# Fitting a helical minibinder to a Phytomonas cyclophilin

A phenylalanine on one of the target's strands is the landmark of this site, an aromatic ring in a surface that mixes leucines with polar and charged side chains. The target is a PPIase cyclophilin-type domain-containing protein from an unclassified Phytomonas, possibly just one domain of it.

Target sequence: MPMKKQPSKLKPVLTPRVEQGIRSFTLSFFSGSELIGLLAIELSYIEAPKTCEMFTQYCTFQNTTEKAKNKQYLYKNCPIKRFTNTGIQTGEVTPQPKPVPIADLEAEIGRVPHHLGVLSLCRSANSFDGSQFFICLTDDVNEISYLNSSHIAFARIVEGFDVISKLKESILPYVGDDGVVDSSCQVCLSEIVAQISDRGCK

Starting minibinder, 72 residues: SRDYLNREESIEVFRQLLDIAFDKTPTEEQFRKAAKAYLKLLARMEELPEELIEELERILDEGAERVRREKE

Co-folded model of the target and the binder:
């Protein structure tokens, strides 16, 4: 345990780079034509490999534009669906992928502890969503305990934390009593760009 | 230690981010605002050297001129 190394000078080696040559992912958030901000995230491929693979298939990769050009189910202009104390939900791709049975992913539940700034896969009682995720915004001990027993955290924000408050301010006027965001809200996740380095792959 | 993007990789990532800005913004001013934010993030994440940052700024300027010609 690196107690005497907190905070460390460098991020750990990225697992996606070893497996797929992927280092990090950049999320762009716009309201209409106005950039709200950018988030950089890192995926927890060791702890949640299937969930990360599902997520990654909807992202745009450098040097793979031909696959992205013809690919269905891309994270592109995804609306903000829900905003609650627990988090901000987005990532609905079109057409929607099939829900994933709990049994297919249950081994990954709770392997990454939830905290402020993780990304976690959305779910219903019977299935995980095929693409939708939420940015976790709660630090309540009881909510964290519930999420760790029921949900799959699969990524974390590593840069751009100041964007969260901007997102909240932009979304809040459109939030109904149940946390559902009105469709007139122009805030969206515009795209997710995955970064690949050739040096680690050879 | 951490494995950073090399020069060519950094340019390619930046071009992809600029494509997002180009698609989303109708004016040079909005494009520049978004593109500068992308550059700042990339420079911090990859600890880019100043010479490369200056080159990316020139690429940004080329993109901004394109917005002016094609969208304005």
């Amino acid at each position: 345990m690196p107690m005497k190394k907190q905070p460390s000078k460098l991020k750990p080696v990225l697992t996606p780079r070893v497996e797929q040559g992927i280092r990090s992912f950049t999320l762009s958030f716009f309201s209409g034509s106005e950039l709200i901000g950018l988030l950089a995230i890192e995926l927890s491929y060791i702890e949640a490999p299937k969930t990360c693979e599902m997520f990654t298939q909807y992202c745009t990769f450098q040097n793979t534009t031909e696959k992205a050009k013809n690919k269905q189910y891309l994270y592109k202009n995804c609306p903000i669906k829900r905003f609650t104390n627990t988090g901000i939900q987005t990532g609905e791709v079109t057409p929607q992928p099939k829900p994933v049975p709990i049994a297919d992913l249950e081994a990954e539940i709770g392997r990454v502890p939830h905290h402020l700034g993780v990304l976690s896969l959305c779910r219903s009682a019977n299935s995980f969503d095929g693409s939708q995720f939420f940015i976790c915004l709660t630090d309540d001990v009881n909510e964290i305990s519930y999420l760790n027993s029921s949900h799959i955290a699969f990524a974390r924000i590593v840069e751009g934390f100041d964007v969260i408050s901007k997102l909240k301010e932009s979304i809040l006027p459109y939030v109904g009593d149940d946390g559902v965001v009105d469709s007139s809200c122009q805030v969206c996740l515009s795209e997710i760009v995955a970064q690949i380095s050739d040096r680690g792959c050879k | 230690s951490r494995d950073y993007l090399n020069r060519e990789e950094s340019i390619e990532v930046f071009r992809q981010l600029l494509d997002i800005a180009f698609d989303k913004t109708p004016t040079e001013e909005q494009f520049r605002k978004a593109a500068k934010a992308y550059l700042k993030l990339l420079a911090r994440m990859e600890e880019l050297p100043e010479e490369l940052i200056e080159e990316l700024e020139r690429i940004l300027d080329e993109g901004a001129e394109r917005v002016r010609r094609e969208k304005e």

All structures and outcomes here came from computation, and none from experiment. Each variant was made from the best design so far, the current lead, and compared with it.

## 1. Q16N

Gln16, in the binder's first helix, hydrogen-bonded to the backbone of target Phe61 and lay against Gln62. Shortening it to asparagine left the ranking about the same. Asn16 bonded to the backbone of target Gln62 instead, so one amide contact apparently replaced another. The mutation was not kept.

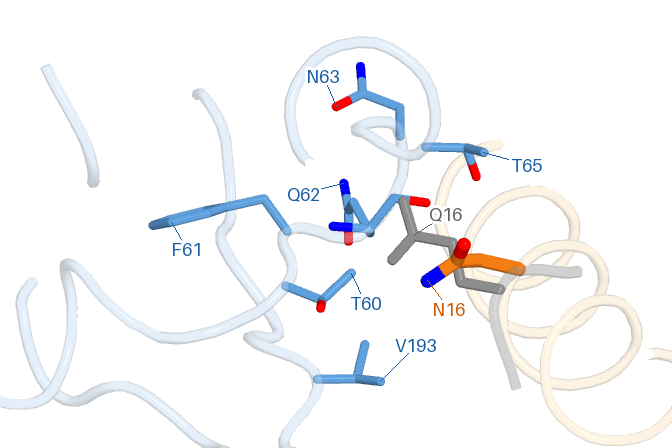
Q16N near target Phe61 and Gln62, with the old side chain gray, the new one orange and target residues blue. The close-ups each come from a single predicted structure, whose polar contacts are dashed; the text follows the consensus of the predictions, so the two can differ.

## 2. Y38N/M45G

In the binder's second helix, Tyr38 hydrogen-bonded to target Ser28 and touched Leu38, while Met45 rested on target Ala40 and Glu159. This variant ranked far worse and could not be placed reliably on the target. Losing two large side chains probably stripped away packing, and glycine may have loosened the helix, but their effects could not be separated.

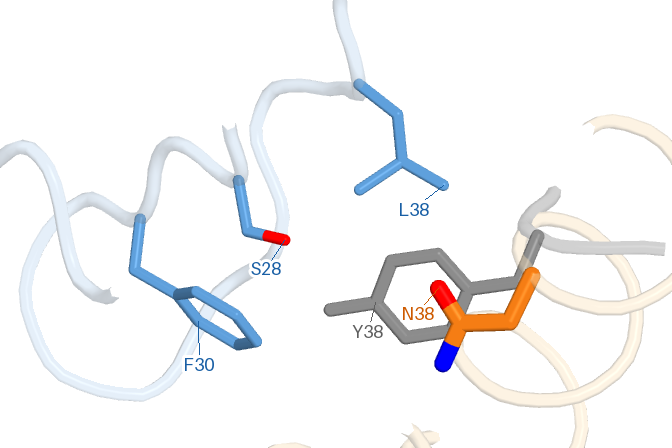
Y38N with target Ser28, Phe30 and Leu38.

## 3. E9Y

Binder Glu9, in the first helix, hydrogen-bonded to the backbone of target Asp198, close to that residue's negative charge. With tyrosine here, the design ranked worse. Tyr9 touched target Gln62, Asn63 and Ile196 and made a backbone hydrogen bond with Gln62. These contacts seemingly did not make up for the lost bond to Asp198.

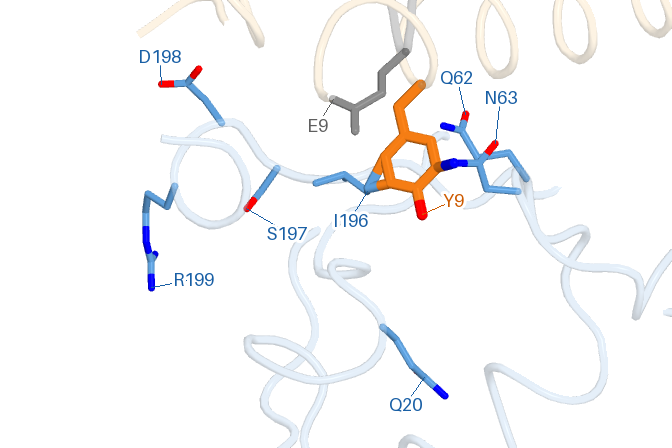
E9Y among target Gln62, Asn63, Ile196 and Asp198.

## 4. D3N

Asp3, in the binder's opening loop, made a backbone hydrogen bond with target Arg23. Its neutral counterpart ranked level with the current lead and was set aside. Asn3 lost the bond and only grazed target Arg199, suggesting that little depended on this contact.

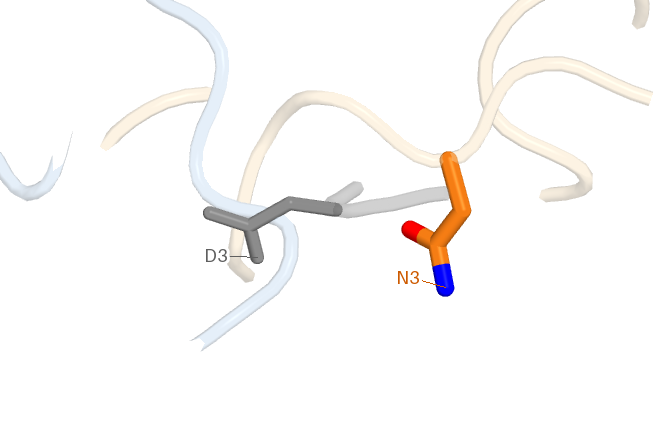
D3N, with the old binder laid onto the new pose and no target residue near enough to draw.

## 5. P26K

Binder Pro26 sat in the loop between the first two helices, against target Ser33. The lysine variant ranked better and became the current lead. Lys26 still touched Ser33, and the gains appeared nearby: binder Gln30 also reached Ser33, binder Lys33 bonded to the backbone of target Leu35, and binder Ala37 met target Leu38. Releasing proline's backbone constraint may have let the second helix settle onto the target.

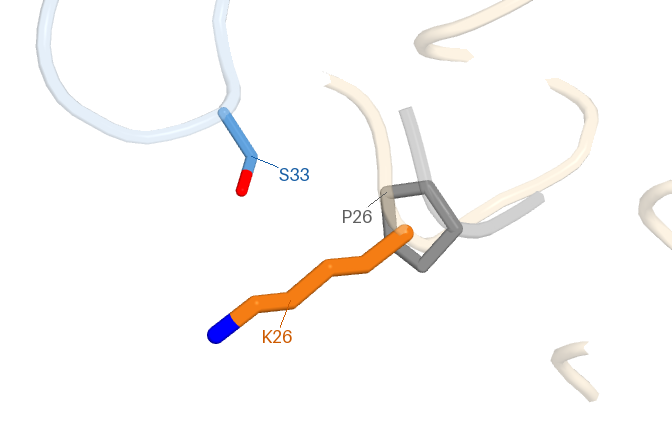
P26K beside target Ser33.

## 6. K26Y

The binder's new Lys26, resting on target Ser33, was changed to tyrosine. The result ranked far worse. Tyr26 kept that contact, but binder Gln30 left Ser33 and binder Lys33 lost its bond to target Leu35. A bulky, rigid ring probably disturbed the seating of the second helix.

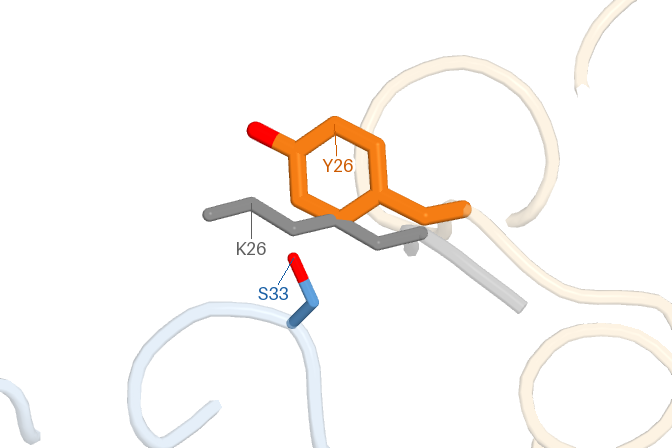
K26Y beside target Ser33.

## 7. K24I/K33P

Binder Lys24, in the first helix, touched target Phe30 and Ser190, hydrogen-bonded to Asn77 and made a backbone bond with Ser33. Binder Lys33, in the second, formed a salt bridge with target Glu34 and bonded to the Leu35 backbone. Replacing both gave a variant that ranked far worse, with no dependable binding pose. Neither new side chain could make those polar contacts, and proline tends to break helices, so either mutation might have contributed.

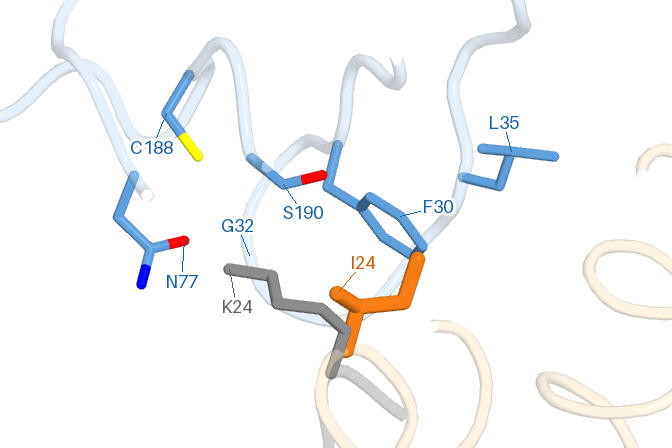
K24I laid onto the earlier design's pose, near target Phe30, Asn77 and Ser190.

## 8. N6T/D23E

Neither Asn6 in the binder's opening loop nor Asp23 in its first helix had a lasting contact with the target. The double mutation ranked better, and both changes entered the current lead. Thr6 still had no steady partner, whereas Glu23 formed a salt bridge with target Lys76, despite the nearby negative charge of target Glu191. Glutamate's extra methylene plausibly supplied the reach, although this variant alone could not assign the credit.

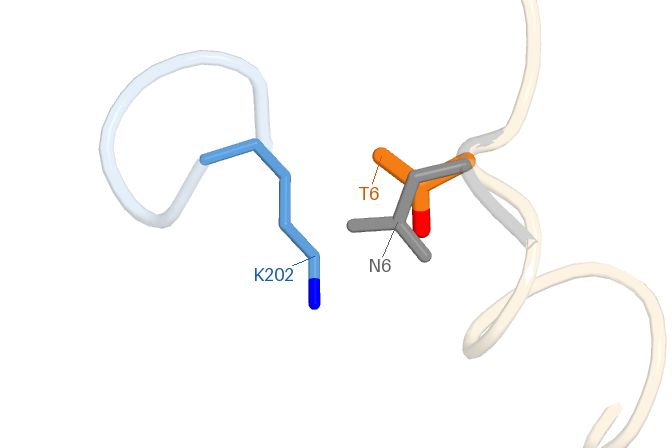
N6T near target Lys202, with the old binder laid onto the new pose.

## 9. I59L

Ile59, in the binder's third helix, made no regular contact with the target. Leucine ranked about equally and was not adopted. It too stayed off the interface, which probably explained why exchanging similar hydrophobic residues mattered little.

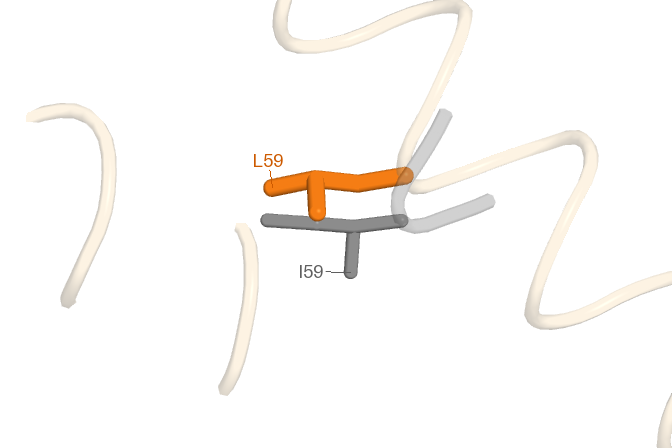
I59L, with no target residue near enough to draw.

## 10. E23D

Binder Glu23, the partner of target Lys76, was returned to aspartate while Thr6 stayed. This reversal ranked far worse, and the binder's placement became uncertain. That pointed to the longer acid as the source of the gain in variant 8. The size of the drop was not explained by one salt bridge, since earlier designs had found a pose with Asp23.

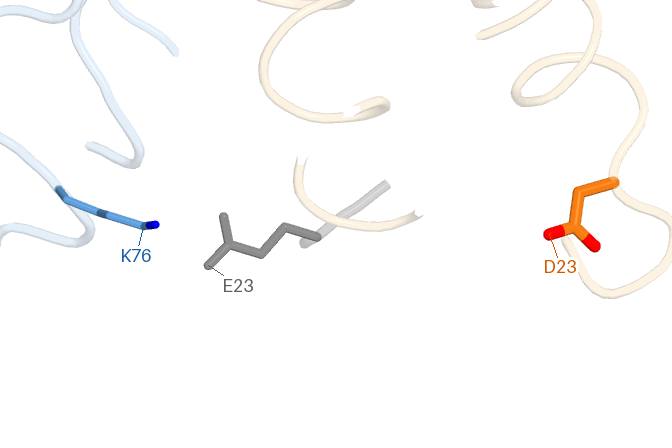
E23D laid onto the earlier design's pose, beside target Lys76.

## 11. D3E/K26E

In the current lead, Asp3 had its backbone bond with target Arg23 and a salt bridge with Arg199, while binder Lys26 touched target Ser33. Glutamate at both positions made no real difference to the ranking, and neither was retained. All those contacts survived, suggesting that binder position 26 did not need a positive charge.

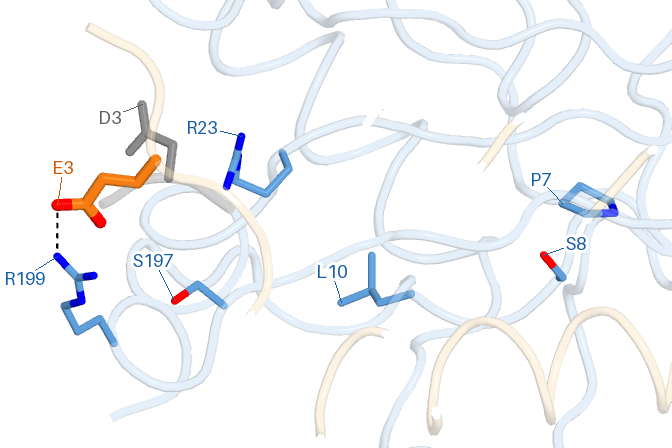
D3E with target Arg23, Ser197 and Arg199.

## 12. R2M

Arg2, near the binder's amino terminus, had no consistent partner on the target. Methionine ranked much the same, leaving the current lead in place. It found no partner either, so the chemistry here appeared to matter little.

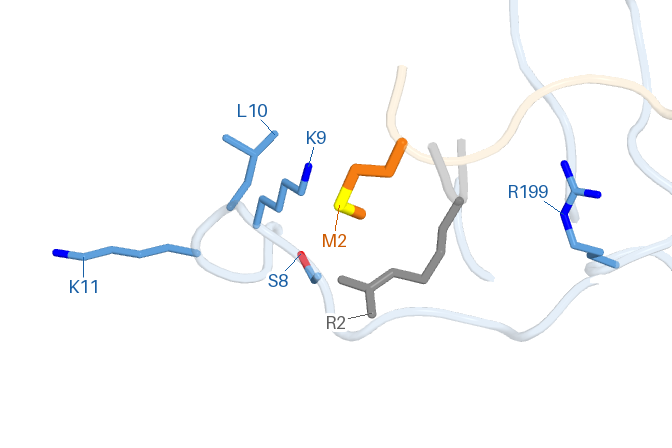
R2M near target Ser8, Lys9, Leu10, Lys11 and Arg199.

## 13. D3Y/Q16W

Aromatic residues replaced binder Asp3, which contacted target Arg23 and Arg199, and binder Gln16, which bonded to the backbones of target Phe61 and Gln62. The variant ranked neither better nor worse and was not carried forward. Tyr3 merely brushed target Asp198, while Trp16 spread over target Thr60, Phe61, Gln62 and Val193. The pose shifted, and binder Leu5, Val13 and Leu17 lost contacts, so the new packing may only have offset the losses.

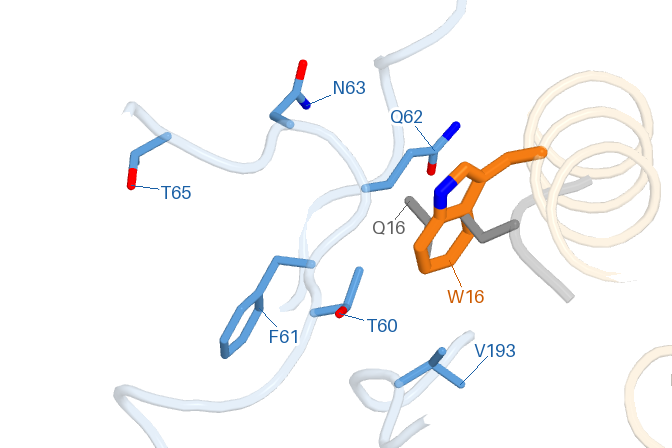
Q16W with target Thr60, Phe61, Gln62 and Val193.

## 14. K26R

Binder Lys26, against target Ser33, became arginine. The ranking held steady, and lysine stayed. Arg26 made the same contact. Taken together, the variants here suggested a preference for a long, flexible, charged side chain of either sign over proline or tyrosine.

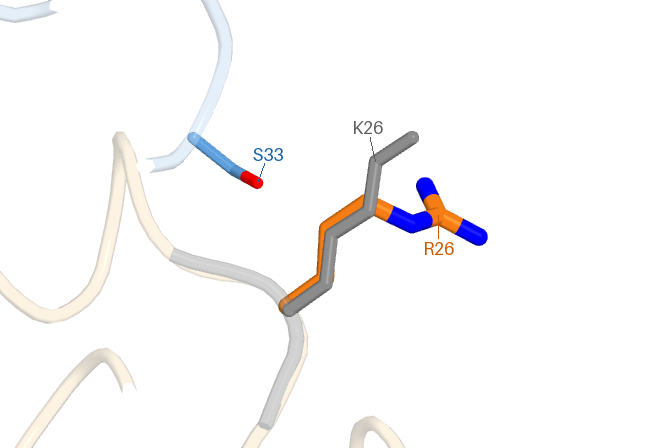
K26R beside target Ser33.

## 15. T6Y/K24I

Binder Thr6 lacked a steady contact, while binder Lys24 touched target Phe30 and Ser190 and bonded to Asn77. This pair ranked on a par with the current lead and was not kept. In a shifted pose, Tyr6 skimmed target Ile196 and Arg199, Ile24 lay against target Phe30 and Ser33, and binder Glu46 bonded to the Ile196 backbone. Tolerance of Ile24 made proline the likelier cause of the drop in variant 7, though the accompanying changes could have masked a cost.

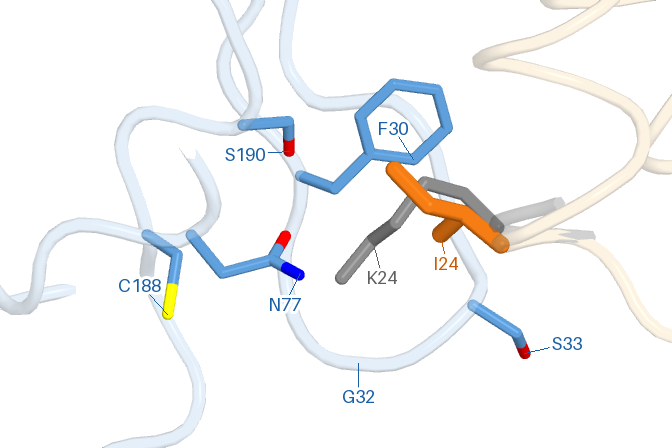
K24I with target Phe30, Ser33, Asn77 and Ser190.

## 16. E12R/L17F

In the binder's first helix, Glu12 made only glancing contact with target Gln62 and Asn63, and Leu17 lay on target Val193. The variant ranked better and took over as the current lead. Arg12 remained peripheral, near target Gln62 and Asp198, while Phe17 pressed against target Leu38. Binder Tyr38 traded its hydrogen bond to target Ser28 for one to Gln195 and met target Thr26, and binder Glu46 reached target Arg23.

The larger ring may have fitted the hydrophobic strand surface better, and arginine may have suited the acidic Asp198. Neither mutation was tested alone.

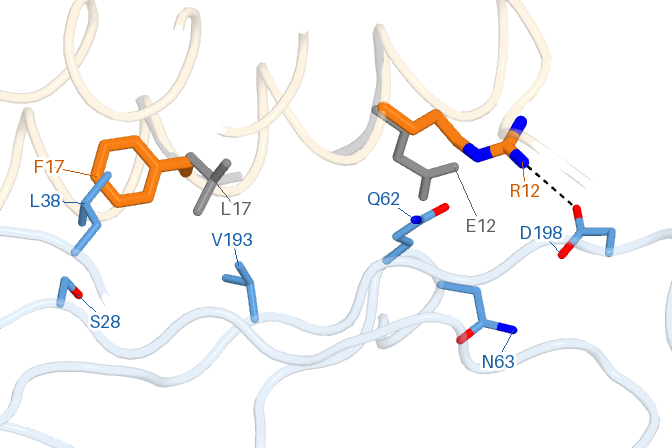
L17F and E12R with target Ser28, Leu38, Gln62, Val193 and Asp198.

## 17. D3E/T6S

Binder Asp3 made its backbone bond with target Arg23, and binder Thr6 just reached target Arg199. These conservative mutations left the ranking essentially unchanged and were not adopted. Glu3 only lightly touched both arginines, and Ser6 stayed at the edge of Arg199, again suggesting a tolerant opening loop.

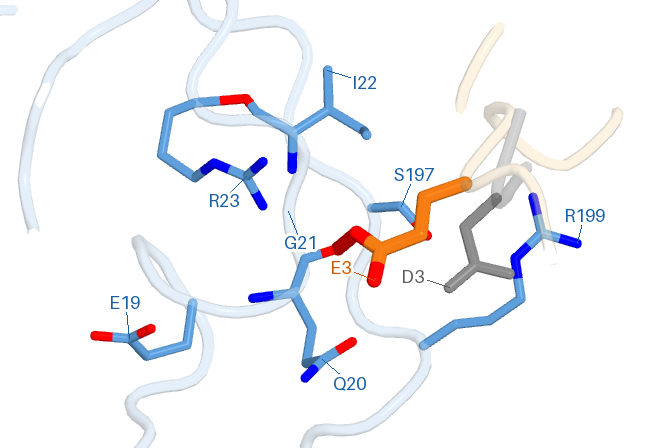
D3E near target Arg23, Ser197 and Arg199.

## The final design

Variant 16 was the best overall. Carrying N6T/E12R/L17F/D23E/P26K, it ranked far better than the start, and its interface was predicted with confidence.

Final sequence: SRDYLTREESIRVFRQFLDIAFEKTKTEEQFRKAAKAYLKLLARMEELPEELIEELERILDEGAERVRREKE

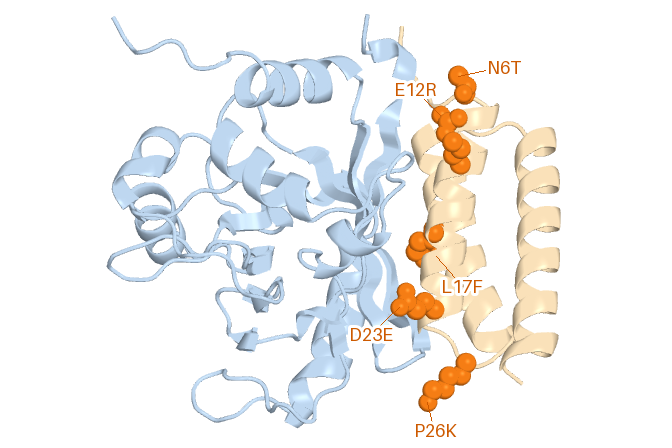
The final complex, with the target pale blue, the binder pale orange and side chains that differ from the start as orange spheres.

## What this target wants from a binder

The predictions favored large hydrophobic side chains over the target's strands. Binder Phe17, Tyr38 and Leu41 gathered on target Leu38, with binder Met45 on target Ala40 and the small binder Ala34 against target Phe30 and Leu35. Phe17 was favored together with Arg12.

Around that core, they favored glutamate at binder position 23 to reach target Lys76, glutamate over tyrosine at position 9 beside target Asp198 and Arg199, and a flexible, charged residue at position 26. Binder Lys33 and Arg44 supplied modelled salt bridges to target Glu34 and Glu159, though neither was tested alone. Binder positions 2, 3, 6, 16 and 59 appeared tolerant.

The changes to avoid, by these predictions, were shortening binder Glu23, placing tyrosine at 9 or 26, shrinking Tyr38 and Met45 together, and probably putting proline into the second helix at position 33.